The target is an HTH tetR-type domain-containing protein.

Target sequence: MTAEPVPEPVPEPVPGPVPESRPEPGTVRPGGRTARVRAAVLRAAGDVLAEQGFAHLDLADVARRAEVGKTTVYRRWGSVTGLVADLLGDMAEQSLPRTETGSVLGDLRANAALVRRTLADPRQGALFRAVIAAAACDERTGEALRRFYEVRVAEWVPCVEQGVARGELPAGTDPGEVVRAVSAPLYYALLTSGAAPDSGAAERAAGAAVAAARAGVFVGGV

Starting nanobody: QVQLVESGGGLVQAGGSLRLSCAASGNIASSIIMGWYRQTPGSQRELVATIDSVGGTFAGNTNYVDSVKGRFTISGDNAKNTVYLQMSSLKPEDTAVYYCNLELLYYYKPKPENYWGQGTQVTVSS

Structure prediction before any mutation:
Amino acid sequence: MTAEPVPEPVPEPVPGPVPESRPEPGTVRPGGRTARVRAAVLRAAGDVLAEQGFAHLDLADVARRAEVGKTTVYRRWGSVTGLVADLLGDMAEQSLPRTETGSVLGDLRANAALVRRTLADPRQGALFRAVIAAAACDERTGEALRRFYEVRVAEWVPCVEQGVARGELPAGTDPGEVVRAVSAPLYYALLTSGAAPDSGAAERAAGAAVAAARAGVFVGGV
Amino acid sequence: QVQLVESGGGLVQAGGSLRLSCAASGNIASSIIMGWYRQTPGSQRELVATIDSVGGTFAGNTNYVDSVKGRFTISGDNAKNTVYLQMSSLKPEDTAVYYCNLELLYYYKPKPENYWGQGTQVTVSS
């Protein structure tokens, strides 16, 4: 599971001429209104979740923070749970792709490191904690969170499949179970302790999942 | 990370048509704005048309500068991550280098990332 809390914008040099003037901060560029409104609203929702938790998430407050009309927010998202579902969908789409290092251990260490960096970011860690807590009590939020994790697990499944093909893991290994085993202890630590998991926790999580996979723990009933 | 490749420019008689294509590759988020800008020598680059993609779908939210309304149509192909500018009833005033732009929007920061193509020349002769 990967969500990138801090972008690593290494902007590639823009090939060819760049407009001499660009809109100043706070100036709305012509066009793109639907996408800009969505981005602003989702950002505001994430901020509220991280700062105040799910119980305080309110469409009118989100509209005010995003500088978007309340009618627009109600029309497009309908409810707080609809807004959270769209946020989780967007988070899945913006997460970094898998790493291919040539070994299953290397790949899953990269996965664990990405998950750990996400949870260690103060905003994203608080956001995930708020959403997971809400998902325990709200069916629609639970479905959206489940779907987010399914997307992220599926992104990393090929790393395990390639590991099986390379002979690193037993035939019949359930790839989704291996990927879930990498992130599970990191999420558990987030929820049960006052501190985000450290890099050592990420290394141990990946190592444990691979060791168990090598031993056949995830060879599923076929 | 994102690369944009334009094609379809060329020389055309006034009243004619051209179709520009911009193929995007790389790590593209689900909330983007793609569009076309044009630039003549000695002028600033100006917006021509934009189209939004939300949830990976170009849903037809478009915007056009007044001078091209009714003559140019922007559209997108989600499967190919490609946008098109269909230019009809071309005028000599449409002569310019046309640039594709892609703007990535983020849920966790207000500053978007912008990517530009290399440009394609459109020349409309009288």
């Amino acid at each position: 599971m990967t969500a990138e809390p801090v972008p690593e914008p290494v902007p590639e040099p823009v090939p060819g001429p760049v407009p001499e003037s660009r809109p100043e901060p706070g100036t709305v560029r012509p066009g793109g209104r639907t996408a800009r409104v969505r981005a602003a609203v989702l950002r505001a929702a994430g901020d509220v979740l991280a700062e105040q938790g799910f119980a305080h998430l309110d469409l009118a407050d989100v509209a005010r923070r995003a500088e978007v009309g309340k009618t627009t927010v109600y029309r497009r998202w309908g409810s707080v749970t609809g807004l959270v579902a769209d946020l989780l969908g967007d988070m899945a789409e913006q997460s970094l792709p898998r790493t291919e290092t040539g070994s299953v251990l290397g790949d899953l260490r990269a996965n664990a490191a990405l998950v750990r960096r996400t949870l260690a970011d103060p905003r994203q860690g608080a956001l995930f904690r708020a959403v997971i807590a809400a998902a325990a009590c709200d069916e629609r939020t639970g479905e959206a969170l489940r779907r987010f994790y399914e997307v992220r697990v599926a992104e990393w499944v090929p790393c395990v499949e390639q590991g099986v093909a390379r002979g690193e893991l037993p035939a019949g290994t359930d790839p989704g179970e291996v990927v879930r085993a990498v992130s599970a202890p990191l999420y558990y630590a987030l929820l049960t302790s006052g501190a985000a998991p450290d890099s050592g926790a990420a290394e141990r999580a990946a190592g444990a999942a691979v060791a168990a996979a090598r031993a056949g723990v995830f060879v599923g009933g076929v | 990370q994102v690369q944009l490749v334009e094609s379809g420019g060329g020389l055309v008689q006034a009243g004619g048509s051209l179709r520009l294509s911009c193929a995007a590759s790389g790590n593209i988020a689900s909330s983007i704005i793609m569009g076309w800008y044009r630039q003549t020598p000695g002028s600033q680059r100006e917006l021509v048309a934009t189209i939004d993609s939300v949830g990976g779908t170009f849903a037809g939210n478009t915007n056009y500068v007044d001078s091209v309304k009714g003559r140019f149509t922007i559209s997108g192909d989600n499967a190919k991550n490609t946008v098109y500018l269909q230019m009809s009833s071309l005028k000599p005033e449409d002569t310019a280098v046309y640039y594709c732009n892609l703007e990535l929007l983020y849920y966790y920061k207000p500053k978007p990332e912008n990517y530009w193509g290399q440009g394609t020349q459109v020349t409309v002769s009288s």

No affinity measurements support what follows; the structures and outcomes are all predictions.

## Design 1: Y106K

The mutation Y106K, in the nanobody's CDR3, is predicted to impair binding. In the starting sequence, which serves as the template, Y106 hydrogen-bonds through its backbone to target R43. Lysine could keep that bond, yet the mutant has no reliable modelled position on the target. One possible cause is the new positive charge near an arginine. The template retains Y106.

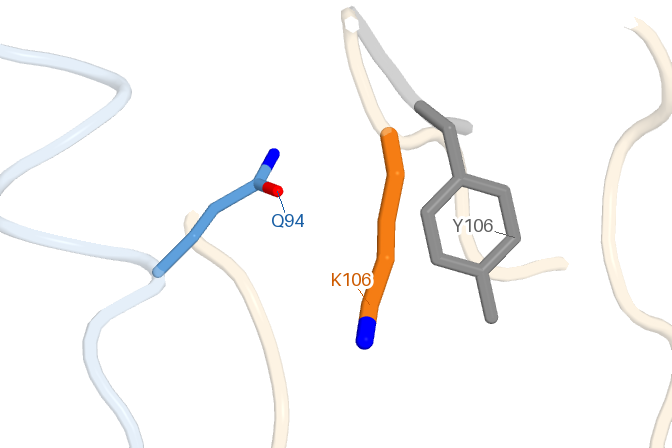
Y106K near target Q94, with the old side chain in gray, the new one in orange and the target in blue. Throughout, dashed lines are the polar contacts of just the one model drawn; a bond that most other predictions lack is treated as absent in the text.

## Design 2: D52E

Predicted binding is weaker with D52E in CDR2. The template's aspartate hydrogen-bonds to the backbone of target G32, T34 and A35, where a loop enters a helix. Such sites often expose amide groups that suit a carboxylate. Glutamate keeps the charge but adds a methylene, and the complex becomes uncertain, suggesting that the extra length fits poorly in this template. The mutation is not adopted.

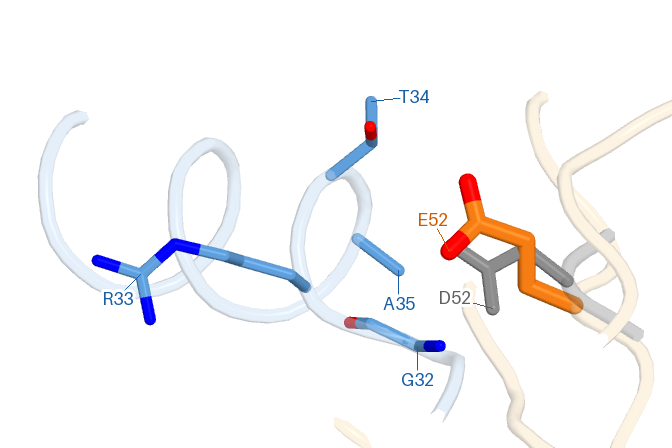
D52E beside target G32, R33, T34 and A35.

## Design 3: S31N

S31N, in CDR1, is computed to be favorable. Serine hydrogen-bonds to target R38, whereas asparagine bonds to the backbone of target A35. The nanobody also shifts, bringing its V54 against target T34 and taking its W116 away from target P19. The longer amide side chain may reach the helix backbone more easily, although the repositioning could also contribute. This design becomes the template.

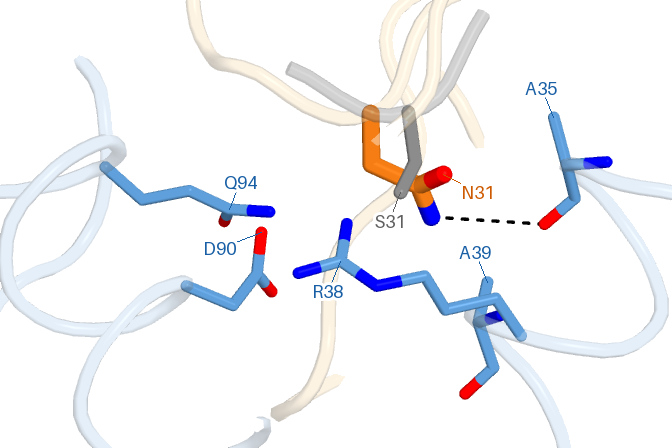
S31N among target A35, R38, A39, D90 and Q94.

## Design 4: N27E

With N27E in CDR1, the design ranks far worse than the template. Binder N27 rests against target P97, and after the mutation no dependable binding geometry emerges. A carboxylate may be costly to desolvate beside this uncharged stretch of loop, but the proline contact alone does not explain so large a loss. N27 stays.

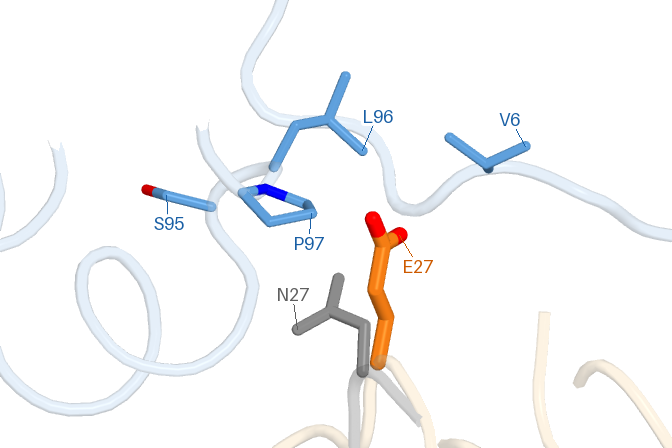
N27E overlaid on the template's pose, with target V6, S95, L96 and P97.

## Design 5: N101H/Y107V/P110D

The CDR3 combination N101H/Y107V/P110D is predicted to impair binding severely. In the template, Y107 lies against target L42, L87, M91, Q94 and Q124, and hydrogen-bonds to Q124 and, through its backbone, to R123. Binder P110 meets target R43, while binder N101 only grazes target R29.

The mutant cannot be placed with confidence. Valine probably leaves much of the tyrosine's site empty, and losing proline may loosen the loop, but the separate effects are unknown. None of these mutations is kept.

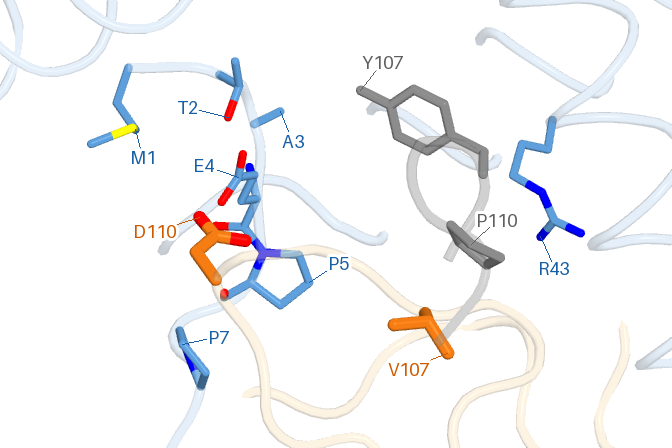
Y107V and P110D superimposed on the template's pose, with target M1 through P5, P7 and R43.

## Design 6: N31D/Y106T/N114D

For N31D/Y106T/N114D, predicted binding is greatly reduced. The template's N31 hydrogen-bonds to the backbone of target A35, and its N114 to target R29; its Y106 now makes only marginal contact. The mutant's contacts are uncertain. Aspartate cannot donate a hydrogen bond as asparagine does, which may matter at binder position 31, though any of the three mutations could be responsible. The template stands.

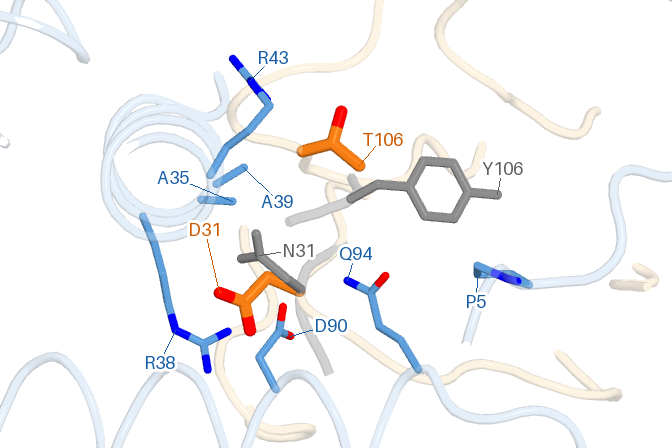
N31D and Y106T overlaid on the template's pose, with target residues including A35, R38, R43 and Q94.

## Design 7: L105F/Y106F/Y108K

L105F/Y106F/Y108K is computed to be strongly unfavorable. Binder L105 fits against target A35, R36 and A39, and its backbone hydrogen-bonds to target Q94. Both tyrosines touch the target only lightly. No well-defined complex is obtained for the mutant. Phenylalanine at 105 may crowd the helix, and lysine at 108 may be repelled by nearby target arginines, but this design cannot distinguish between them. It is set aside.

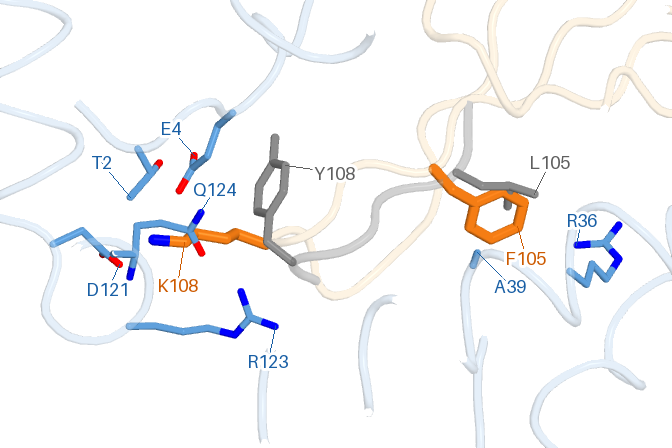
L105F and Y108K laid onto the template's pose, with target residues including R36, A39, R123 and Q124.

## Design 8: D52Q

Predicted binding is much weaker after D52Q. The template's aspartate both nestles against target G32, T34 and A35 and bonds to their backbone, while the glutamine mutant has no trustworthy pose. Glutamine adds length and removes the negative charge, so it may be a poorer partner for the amide groups at the start of the helix. The template keeps D52.

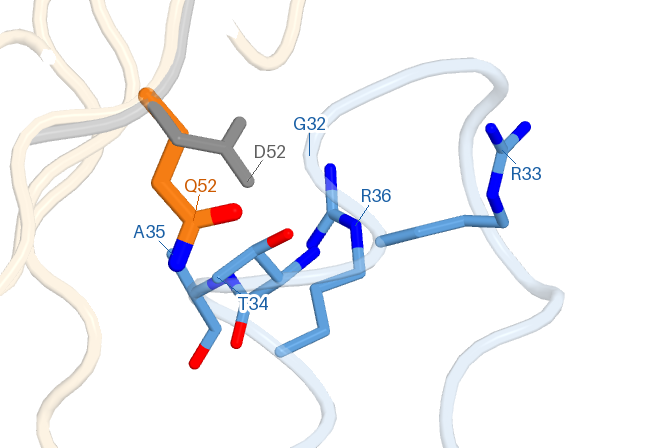
D52Q superimposed on the template's pose, beside target G32 through R36.

## Design 9: L105T/Y107D/E113S

The L105T/Y107D/E113S design ranks far worse. Binder E113 has no persistent target partner, but L105 and Y107 cover largely nonpolar surfaces, around target A35 and A39 and target L87 and M91 respectively. Smaller, more polar side chains would plausibly give up that packing, and aspartate would bring charge to a hydrophobic patch. With the new interface unresolved and three mutations made together, this remains an inference. All three are dropped.

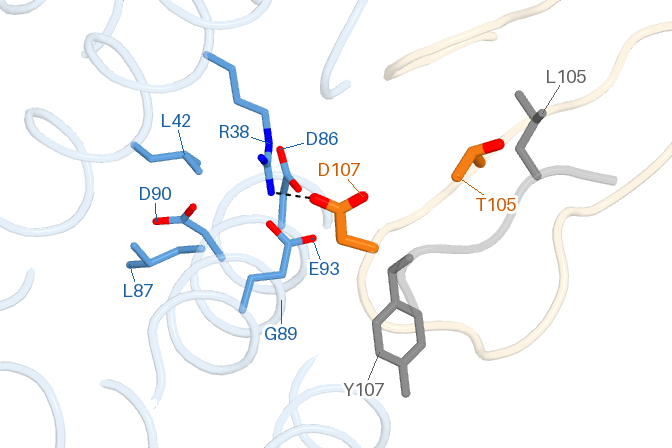
Y107D and L105T, with target residues including R38, L42, L87 and D90.

## Design 10: Y108K

On its own, Y108K is predicted to impair binding greatly. The tyrosine merely brushes target R43, Q94, R123 and Q124, yet its replacement leaves the nanobody without a reliable placement. Such light contacts explain little; repulsion from the two arginines or a changed CDR3 shape may be involved. This mutation could account for the result of design 7, which therefore says little about L105F or Y106F. Y108 is retained.

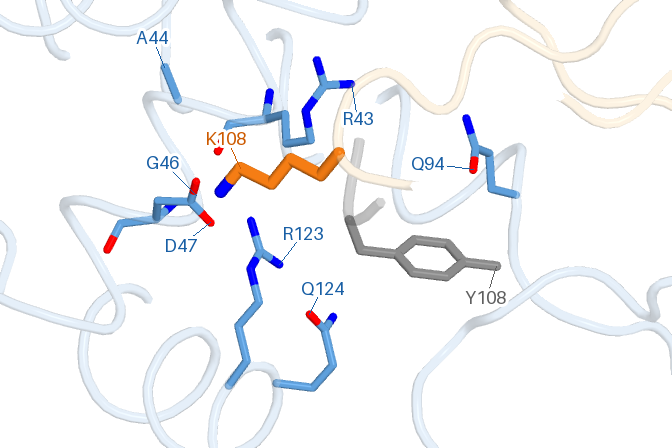
Y108K overlaid on the template's pose, with target residues including R43, Q94, R123 and Q124.

## Design 11: G56R

Predicted binding is improved by G56R in CDR2. Glycine makes no lasting contact, whereas arginine forms a salt bridge with target E93. The pose adjusts, so that binder N31 gains a hydrogen bond to target R38 while binder V54 and N61 lose contact with target T34. The new ion pair is the likeliest source of the gain, since the added positive charge has an acidic partner within reach. This design, carrying S31N/G56R, becomes the template.

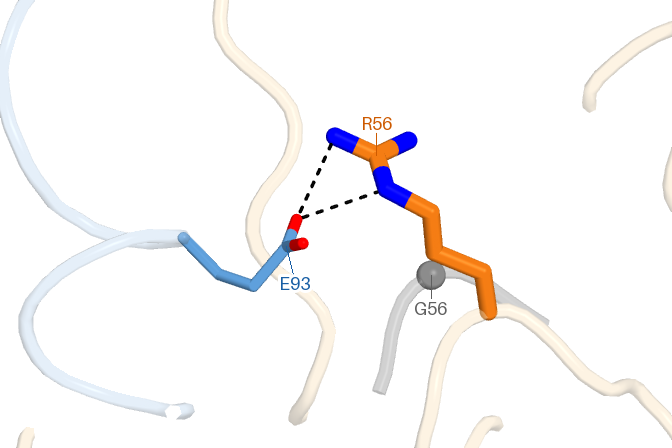
G56R with target E93.

## Design 12: D52S/N101Y/Y107R

Together, D52S/N101Y/Y107R are computed to be highly unfavorable. In the template, D52 bonds to the backbone of target G32, T34 and A35, N101 skims target R29, and Y107 covers target L87, M91 and Q94 while bonding to Q124. The mutant's arrangement is indeterminate. Serine may not sustain the backbone bonds, and arginine probably suits the nonpolar patch less well than an aromatic ring, but neither effect is isolated. The template is unchanged.

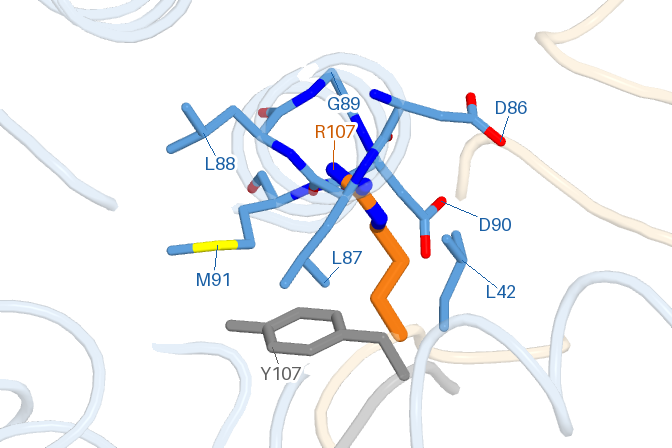
Y107R laid onto the template's pose, with target L42 and D86 through M91.

## Design 13: N31S/L105F/E113Y

With N31S/L105F/E113Y, predicted binding is sharply reduced. The mutations replace binder N31, which bonds to target A35 and R38, binder L105, which sits on the same helix, and the uninvolved E113. No convincing pose results. Returning to serine reverses an earlier gain, and L105F again appears in a poorly ranked design. Crowding by the ring is plausible, although it is never tested alone. The design is discarded.

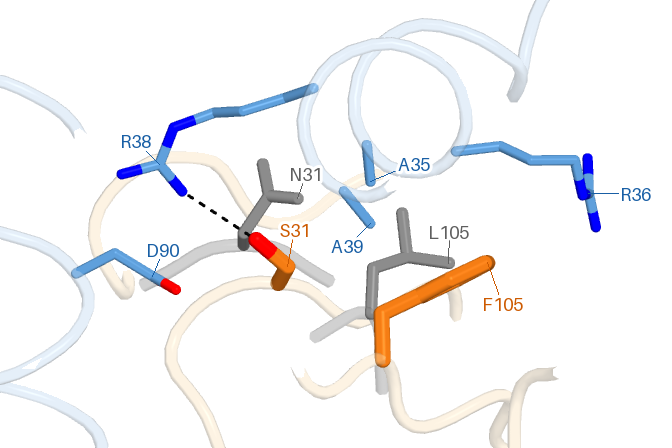
L105F and N31S near target A35, R36, R38, A39 and D90.

## Design 14: N27H/D52E/G55Y

With N27H/D52E/G55Y, predicted binding is much stronger. Binder G55 has no stable contact, but Y55 lies against target R38 and D86 and hydrogen-bonds to both. Where binder N27 only grazes the target, H27 rests on target P97 and bonds to the backbone of S95. Binder E52 keeps the bonds to the backbone of target T34 and A35, loses that to G32, and adds one to the T34 side chain. Elsewhere, binder V54 regains target T34, and binder N31 loses its bond to target R38.

The two new rings offer both packing surface and polar groups, which may explain the gain, though no single mutation can be credited. D52E is unfavorable alone in design 2, so here it is either outweighed or better accommodated. All three mutations are kept.

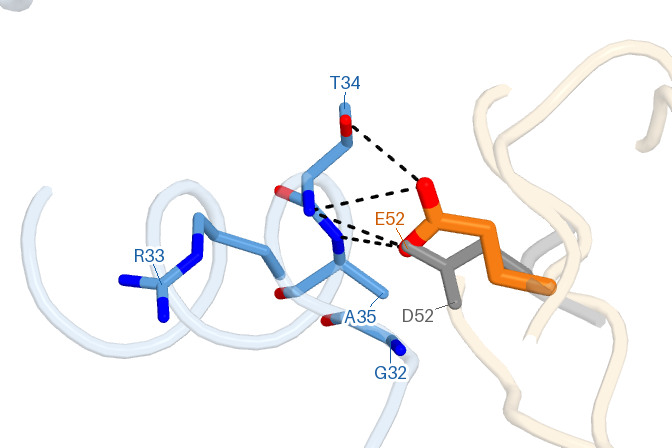
D52E with target G32, R33, T34 and A35.

## The resulting nanobody

The best design overall carries N27H/S31N/D52E/G55Y/G56R. It ranks far better than the starting nanobody, and its interface is predicted with confidence.

Final sequence: QVQLVESGGGLVQAGGSLRLSCAASGHIASNIIMGWYRQTPGSQRELVATIESVYRTFAGNTNYVDSVKGRFTISGDNAKNTVYLQMSSLKPEDTAVYYCNLELLYYYKPKPENYWGQGTQVTVSS

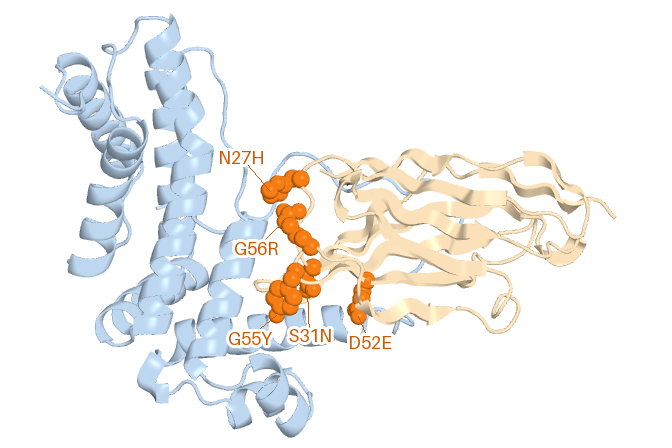
The whole final complex, with the target in pale blue, the nanobody in pale orange and side chains that differ from the start as orange spheres.

The predictions favor a binder that preserves its CDR3 contacts: tyrosine at 107 over target L42, L87 and M91, leucine at 105 against target A35 and A39, and an acidic residue at 103, never varied here, paired with target R29 and R36. At binder position 52 they favor a carboxylate facing the backbone of target T34 and A35, with the acceptable length apparently depending on context.

The predicted gains come from CDR1 and CDR2. Asparagine at 31 reaches the backbone of target A35, and arginine at 56 pairs with target E93. Histidine at 27, beside target S95 and P97, and tyrosine at 55, beside target R38 and D86, are supported only as part of a combination.

The predictions disfavor lysine at binder positions 106 and 108, glutamate at 27 and glutamine at 52, along with every tested combination that replaces L105 or Y107. Even a residue with slight contacts, such as binder Y108, should not be assumed free to change.